# Side-chain changes in a nanobody designed against a PA4642 family protein

A helical surface that mixes charged and nonpolar side chains poses a chemical problem: a binder must cover the nonpolar parts without stripping the charges of water and leaving them unpaired. The target here, a PA4642 family protein from an unclassified Congregibacter, offered such a surface to a nanobody. All structures and binding effects described below were computed, and none was measured.

Target sequence, possibly a single domain: MRKDKAKVLDEQWDDERVASFLEPRPGDGENADFRLLLRAYQSMRDSDFARFLPLFCSAGRDINAVGDEGKTLLQEVSEHRYGTAYAEVLKTHGATEGAG

Starting nanobody: QVKLQESGGGLVQPGESLTLSCAVSVRISSFSALGWYRQAPGKQREMVASIIGSSFTIYLDSVKGRFTVSRDNTKNTVKLQMNSLKPEDTAIYYCNALNIRGYDYDQYWGQGTQVTVSS

Modelled complex:
């Protein structure tokens, strides 16, 4: 009798996978903090994003960095359908709504 | 109570090396991140080097290739090997540990050790 694979109901990323999003990519330029933050937001569920943010901030990255349109991630997330949990996590780590 | 104690700081000449060591009062294998920060007078504290998870390392750009962070889980120590030291490396160096559990986290700091590279 073949062993069935156990059902995985709630799988979170390991620390190394979460941390891999801290590396800048070629082409990020001087906007790297925003692009790192955006990619993490787009790739992670809110529970993994909550683990990413302390690492992001501890690495000296700016949670209030602005994108090409002059908005912080918190400002962009506030317009998204599933953004509420991510917005709360961002605010907990010092995100604000204003680039200036 | 988690305690971090740095050692190995001192006064050196440009081009010399130092090894900083951080003794941690508990097992370090479960921390999410272990690393080193520095703060020069009048400047904000900045991350110098960090080990995340078991082996993922991040370095400040200006120290890449000169500094190496390492950990010894059996001795509960974190080390920073600093080679080719420059006057701009002068700062108080702090050991840091970060323990992330879902939406909660704890961060622990040492008292710091002074590194002075003469100009």
């Amino acid at each position: 009798m073949r062993k069935d694979k156990a059902k995985v109901l709630d799988e979170q990323w390991d620390d190394e996978r979460v941390a891999s999003f801290l590396e800048p990519r070629p082409g990020d330029g001087e906007n790297a903090d925003f692009r790192l933050l955006l990619r993490a937001y787009q790739s992670m569920r809110d529970s993994d994003f909550a683990r990413f943010l302390p690492l992001f901030c501890s690495a000296g990255r700016d949670i209030n960095a602005v994108g090409d349109e002059g908005k912080t991630l918190l400002q962009e997330v506030s317009e998204h359908r599933y953004g509420t949990a991510y917005a709360e996590v961002l605010k907990t780590h010092g995100a604000t709504e204003g680039a200036g | 109570q988690v305690k971090l104690q740095e050692s190995g700081g001192g006064l050196v000449q440009p081009g010399e090396s130092l090894t900083l060591s951080c003794a941690v009062s508990v097992r370090i294998s479960s921390f999410s991140a272990l690393g080193w920060y520095r703060q020069a007078p009048g400047k904000q504290r900045e991350m110098v080097a960090s080990i995340i998870g078991s082996s993922f390392t991040i370095y400040l750009d200006s120290v890449k290739g000169r500094f190496t962070v390492s950990r010894d889980n059996t001795k509960n120590t974190v080390k920073l090997q600093m080679n080719s030291l420059k006057p701009e490396d002068t700062a108080i160096y702090y050991c840091n540990a970060l323990n992330i559990r879902g939406y909660d986290y704890d961060q622990y700091w040492g008292q710091g050790t002074q590194v002075t590279v003469s100009s």

Residues are numbered sequentially along each chain, not by an antibody scheme. Each trial changed the nanobody and was compared with the baseline, the best design up to that point.

## Trial 1: I52V and Y105F

In the binder, Ile52 of CDR2 lay against the target's Ala19 and Leu55, and Tyr105 of CDR3 against its Pro54 and His93. Changing them to valine and phenylalanine left predicted binding about the same, and the baseline stood. Both sets of contacts survived, and Val52 also reached the target's Asp15, suggesting that the lost methylene and hydroxyl were dispensable.

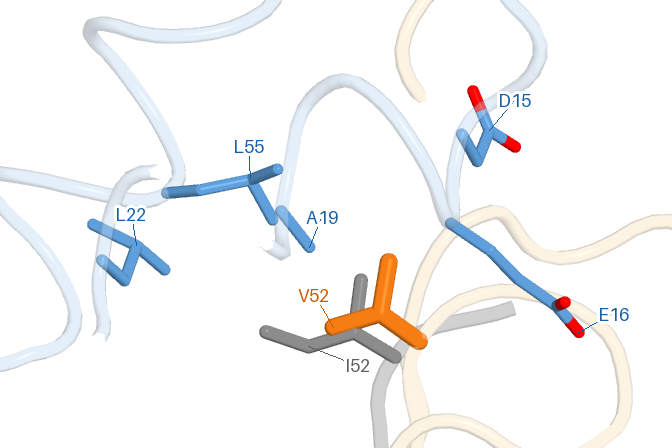
I52V, with the old side chain in gray, the new one in orange and target residues Asp15, Glu16, Ala19, Leu22 and Leu55 in blue. In every panel, a dashed line is a polar contact in that particular model; the text goes by what most predictions agree on, which may be fewer bonds.

## Trial 2: F56N

Phe56 of CDR2 covered the target's Glu16, Ala19, Ser20 and Glu23. With asparagine in its place, predicted binding was weaker, and the change was dropped. The small amide only grazed the first three, probably lacking the breadth to cover this stretch of helix.

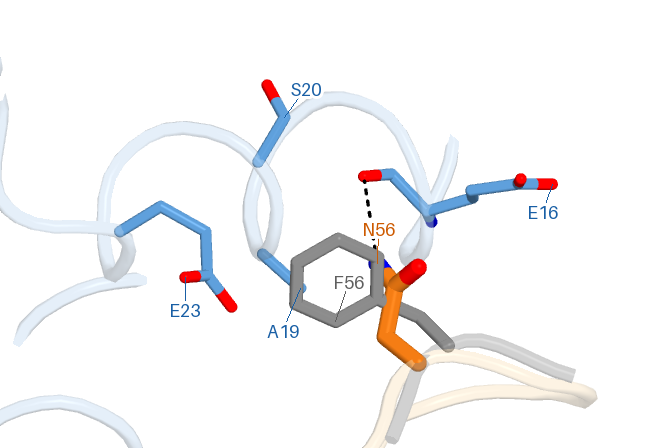
F56N with target residues Glu16, Ala19, Ser20 and Glu23.

## Trial 3: G102Y

Gly102 of CDR3 had only glancing contact with the target's Ala50 and Arg51. A tyrosine here underperformed in silico and was discarded. It met the target's Gln12, but the neighboring binder residue, Tyr103, lost its hydrogen bond to the target's Asp46. The loop may need glycine's small size or flexibility to position that neighbor.

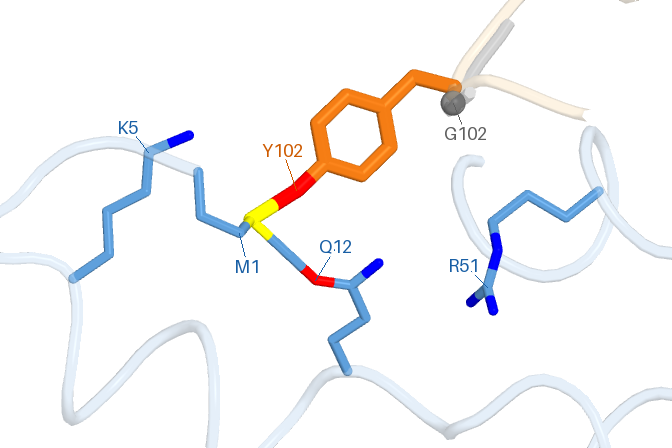
G102Y with target residues Met1, Lys5, Gln12 and Arg51.

## Trial 4: S55V and Y103R

Ser55 of CDR2 hydrogen-bonded to the target's Glu16, while Tyr103 bonded to its Asp46 and rested on Asp46, Ser47, Ala50 and Val89. Substituting valine and arginine gave a predicted loss, so neither was kept. Val55 merely brushed Glu16, and Arg103 skimmed the target's Val89 and His93 without pairing with Asp46. The removal of either hydroxyl, or of the ring, could explain the loss.

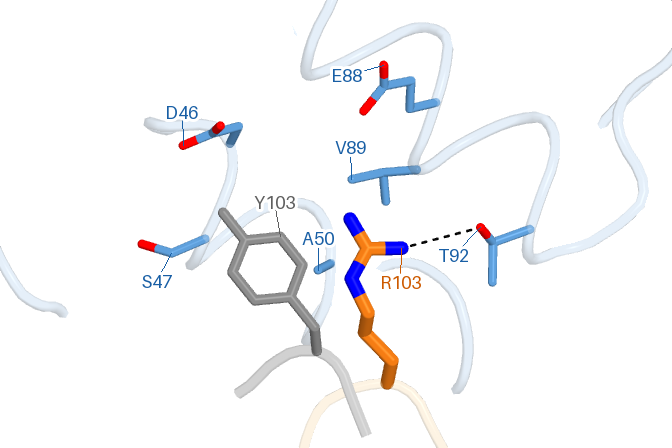
Y103R with target residues Asp46, Ser47, Ala50, Glu88, Val89 and Thr92.

## Trial 5: I58Q

Ile58 of CDR2 sat against the target's Leu22. The glutamine variant was predicted to bind more tightly and became the baseline. Gln58 touched the same leucine, so the contacts did not explain the gain. Its methylenes may have preserved the packing while its amide suited the surrounding water.

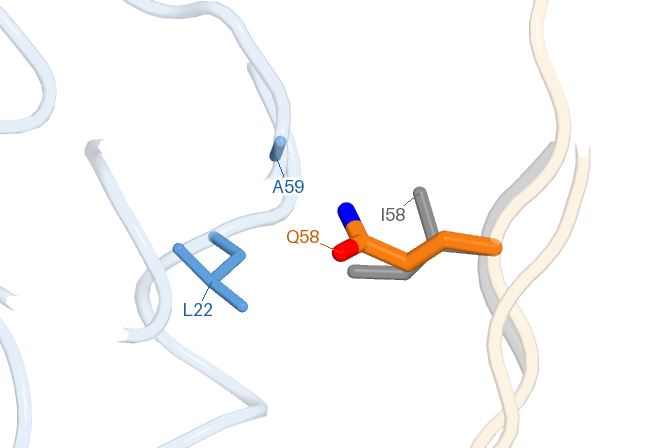
I58Q with target residues Leu22 and Ala59.

## Trial 6: Q58I and L98Y

The binder's Gln58, on the target's Leu22, reverted to isoleucine, and Leu98 of CDR3, on the target's Pro54, became tyrosine. Predicted binding was much weaker, and the baseline was retained. Ile58 still met Leu22, but Tyr98 lay on the target's Ser58, whose backbone lost its hydrogen bond to framework Tyr37. Crowding by the ring probably added to the cost of undoing the previous gain.

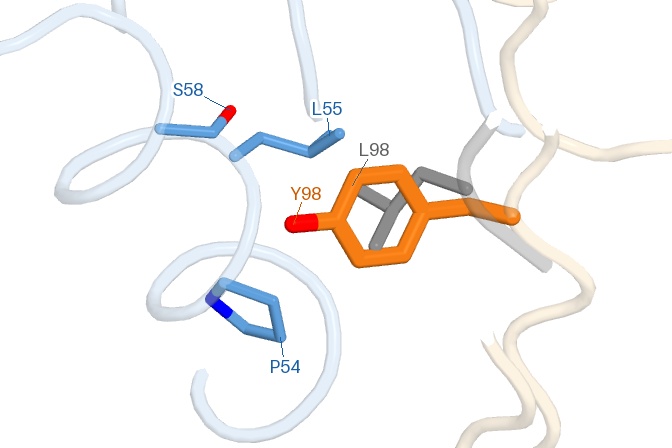
L98Y with target residues Pro54, Leu55 and Ser58.

## Trial 7: Y103L

The binder's Tyr103, which bonded to the target's Asp46 and covered Ser47, Ala50 and Val89, was changed to leucine alone. The result was a poorer predicted binder and was set aside. Leu103 kept only a faint contact with Ala50. Since arginine had not reproduced the contacts either, the site seemed to favor a flat ring ending in a hydrogen-bond donor.

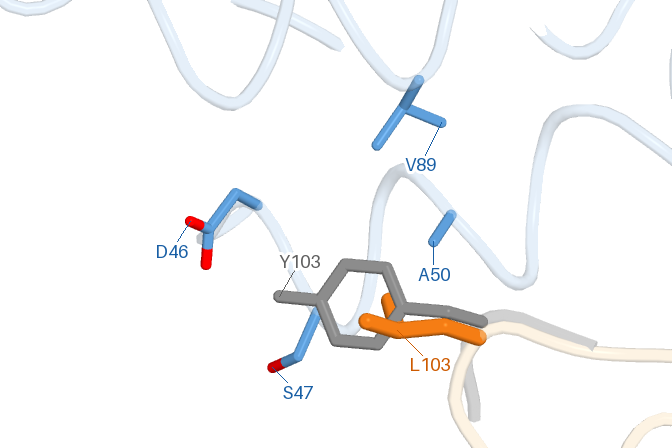
Y103L with target residues Asp46, Ser47, Ala50 and Val89.

## Trial 8: L98Y and I100F

In CDR3, Leu98 touched the target's Pro54, and Ile100 its Arg51, Pro54 and Leu55. Enlarging them to tyrosine and phenylalanine weakened predicted binding, and the pair was dropped. Phe100 kept the same partners, Tyr98 grazed the target's Pro54 and Ser58, and binder Ser32 gained a hydrogen bond to the target's Asp15. The binder's Tyr37 again lost its bond, which cast suspicion on Tyr98, although neither change was tested alone.

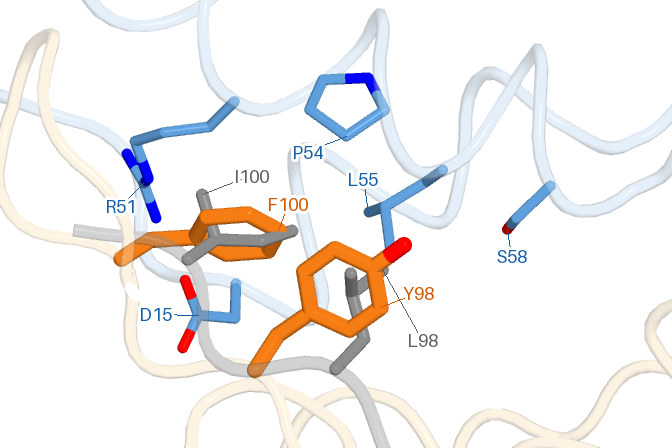
I100F and L98Y with target residues Asp15, Arg51, Pro54, Leu55 and Ser58.

## Trial 9: F56R and L98H

The binder's Phe56, then on the target's Ala19, Ser20 and Glu23, became arginine, and its Leu98, on the target's Pro54, became histidine. This design underperformed heavily in silico and was rejected. The complex could not be modeled reliably, leaving no contacts to interpret. Making two nonpolar contacts polar at once may have cost too much, despite the target's nearby glutamates.

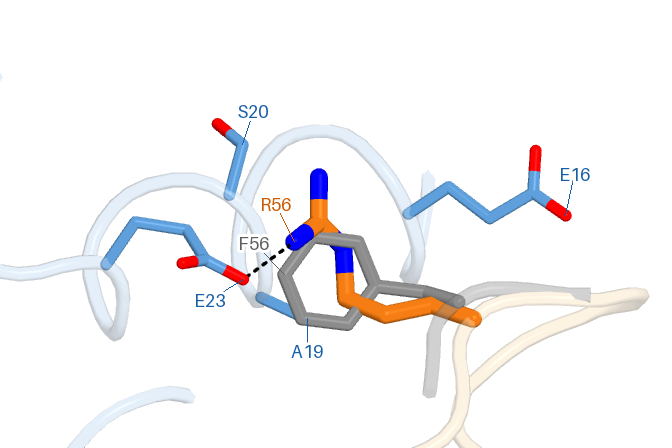
F56R with target residues Glu16, Ala19, Ser20 and Glu23.

## Trial 10: S32T

Ser32 of CDR1 made only light contact with the target's Asp15. Threonine brought a predicted gain, and this design became the baseline. Thr32 settled against Asp15, its added methyl plausibly filling a small gap while the side chain stayed polar enough to sit beside a carboxylate.

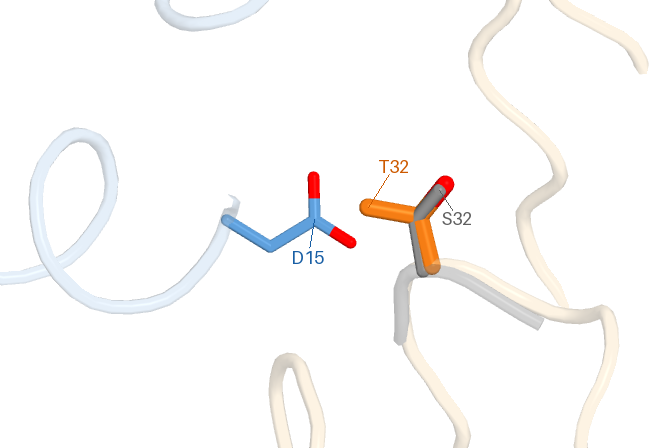
S32T with target residue Asp15.

## Trial 11: I52W and F56I

The binder's Ile52 contacted the target's Ala19 and Leu55, and its Phe56 spanned the target's Glu16, Ala19, Ser20 and Glu23. With tryptophan and isoleucine respectively, the design was predicted to bind far more weakly and was abandoned. No dependable binding arrangement emerged. An oversized indole, the missing phenyl ring, or both could have been responsible.

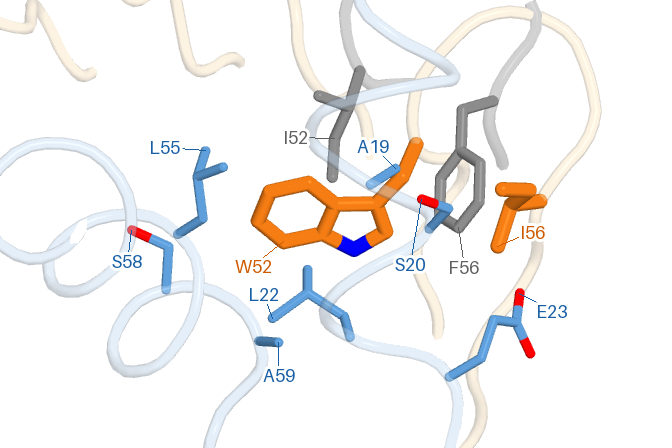
I52W and F56I with target residues Ala19, Ser20, Leu22, Glu23, Leu55, Ser58 and Ala59.

## Trial 12: Q58Y and Y105S

The binder's Gln58 lay on the target's Leu22, and its Tyr105 on the target's Pro54 and His93. Changing them to tyrosine and serine produced a predicted loss, leaving the baseline in place. Tyr58 added contact with the target's Glu23 and a hydrogen bond to its Arg61, and framework Met47 reached the target's Ser58. However, Ser105 no longer met His93, binder Leu98 left Pro54, and binder Tyr103 lost its bond to the target's Asp46. The losses along CDR3 apparently outweighed the additions.

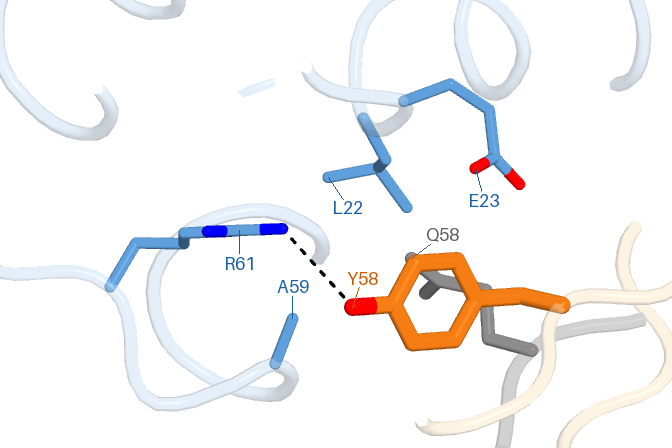
Q58Y with target residues Leu22, Glu23, Ala59 and Arg61.

## Trial 13: Q107E

Gln107 of CDR3 had no consistent contact with the target. Glutamate left predicted binding essentially unchanged and was not adopted. It only brushed the target's Ser58, so the new charge presumably remained in water.

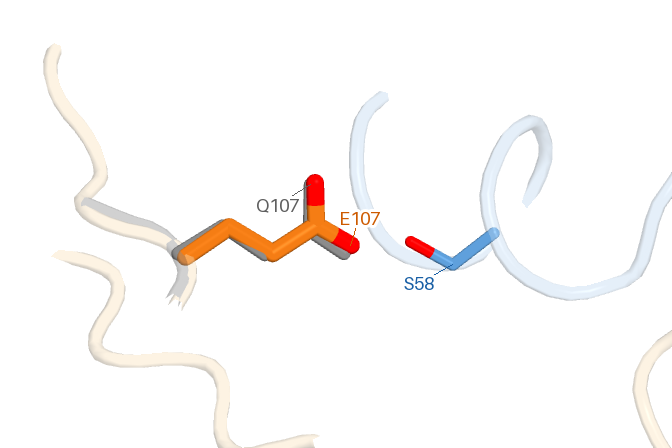
Q107E with target residue Ser58.

## Trial 14: L98I and N99D

In CDR3, Leu98 rested on the target's Pro54, whereas Asn99 had no regular partner on the target. The variant with isoleucine and aspartate outperformed the baseline in silico and replaced it. Ile98 only skimmed the target's Ser58, and Asp99 made no lasting contact, so the interface offered no explanation. An effect on loop shape or charge was possible, but neither change could be credited separately.

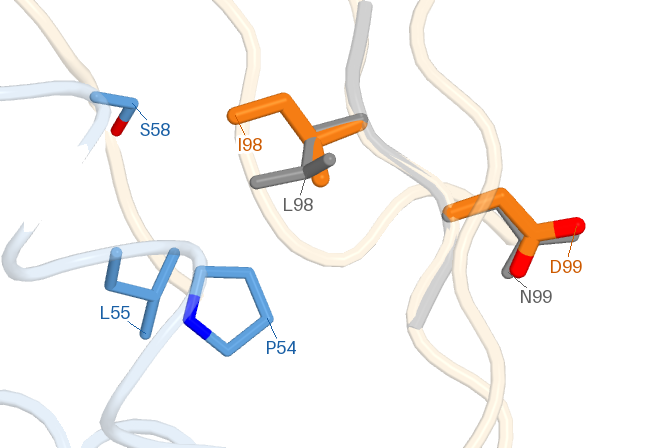
L98I and N99D with target residues Pro54, Leu55 and Ser58.

## Trial 15: Y105I

The binder's Tyr105 bridged the target's Pro54 and His93. With isoleucine there, the nanobody was predicted to bind more weakly, and the tyrosine stayed. Ile105 reached only Pro54, and although binder Thr32 gained contact with the target's Leu55, binder Tyr103 lost its bond to the target's Asp46. A ring seemed necessary to reach the histidine and may also have steadied the loop.

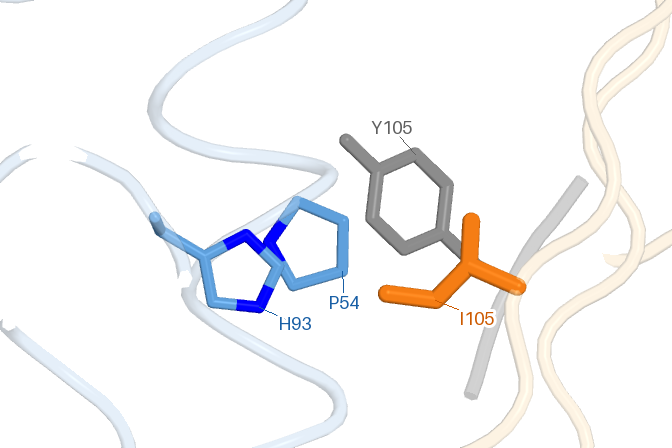
Y105I with target residues Pro54 and His93.

## Trial 16: F56L and Y105I

The binder's Phe56, on the target's Ala19, Ser20 and Glu23, became leucine, and its Tyr105, on the target's Pro54 and His93, became isoleucine. The predicted loss was large, and neither change was kept. Leu56 met the target's Glu16 and Ala19, and Ile105 only Pro54. Binder Ile52 also left the target's Leu55, and binder Tyr103 lost its hydrogen bond. Since Y105I alone had cost less, F56L probably deepened the loss.

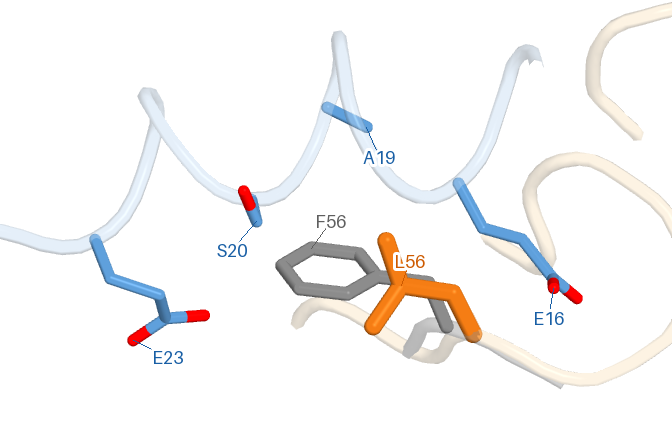
F56L with target residues Glu16, Ala19, Ser20 and Glu23.

## Trial 17: Y105D

Aspartate was next placed at binder position 105, where tyrosine had touched the target's Pro54 and His93. This made a much poorer predicted binder, which was discarded. Asp105 contacted only Pro54, and the likely extra penalty was a carboxylate held against a nonpolar ring without a partner.

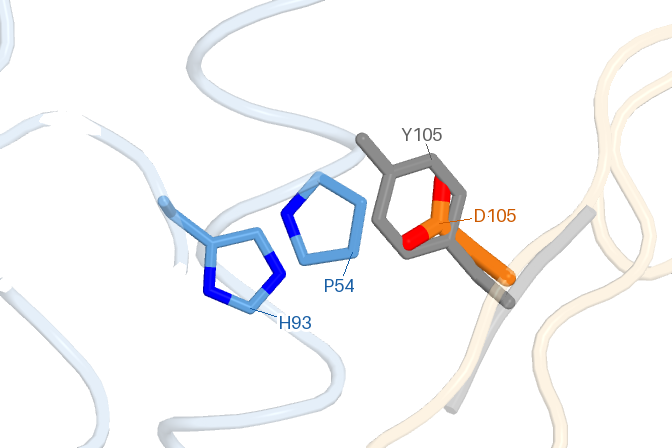
Y105D with target residues Pro54 and His93.

## Trial 18: F56L and Y105F

Leucine again replaced the binder's Phe56, which covered the target's Ala19, Ser20 and Glu23, while phenylalanine replaced its Tyr105, on the target's Pro54 and His93. Predicted binding was weaker, and the baseline held. Phe105 preserved both contacts, but Leu56 kept only Ala19, and binder Ile52 again lost the target's Leu55. Because Y105F had appeared harmless alongside I52V, the leucine was the likelier cause.

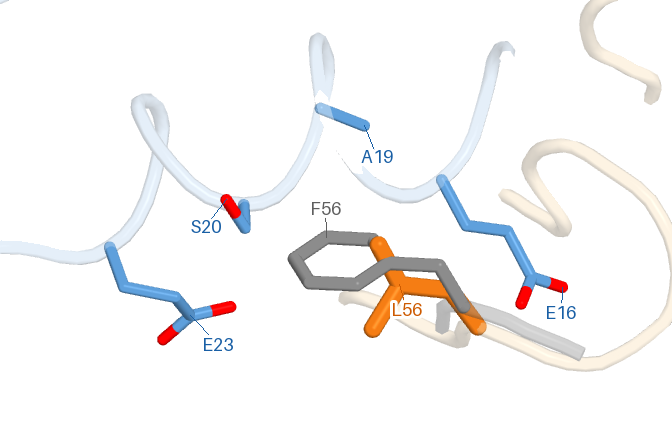
F56L with target residues Glu16, Ala19, Ser20 and Glu23.

## The final design

The best design came from trial 14 and carried S32T, I58Q, L98I and N99D. It was predicted to bind far more tightly than the starting nanobody, with a confidently modeled interface in which binder Ser54, rather than Ser55, hydrogen-bonded to the target's Glu16.

Final sequence: QVKLQESGGGLVQPGESLTLSCAVSVRISSFTALGWYRQAPGKQREMVASIIGSSFTQYLDSVKGRFTVSRDNTKNTVKLQMNSLKPEDTAIYYCNAIDIRGYDYDQYWGQGTQVTVSS

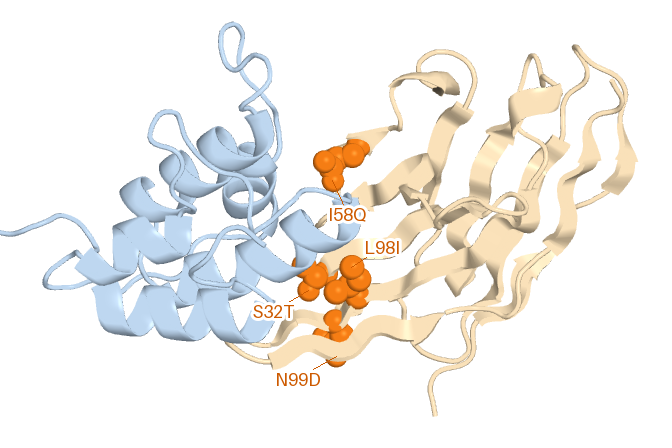
The final complex, with the target in pale blue, the binder in pale orange and the side chains that differ from the start as orange spheres.

## What this target asks of a binder

The predictions favored three aromatic binder residues: Phe56 across the target's Ala19, Ser20 and Glu23; Tyr103 over its Ser47, Ala50 and Val89, with a hydrogen bond to Asp46; and tyrosine, or probably phenylalanine, at 105 against its Pro54 and His93. Branched aliphatic side chains at binder positions 52 and 100 covered the target's Leu55, and framework Tyr37 and Met47 engaged its Ser58 and Ala59.

Around these, the models favored modest changes to the binder: threonine at 32 beside the target's Asp15, glutamine at 58 on its Leu22, and Ile98 together with Asp99. They argued against removing any of the three rings, and especially against aspartate at 105. Bulk at 102 was also disfavored, as it probably was at 52 and 98, and new contacts did not compensate in designs that lost the hydrogen bond from the binder's Tyr37 or Tyr103.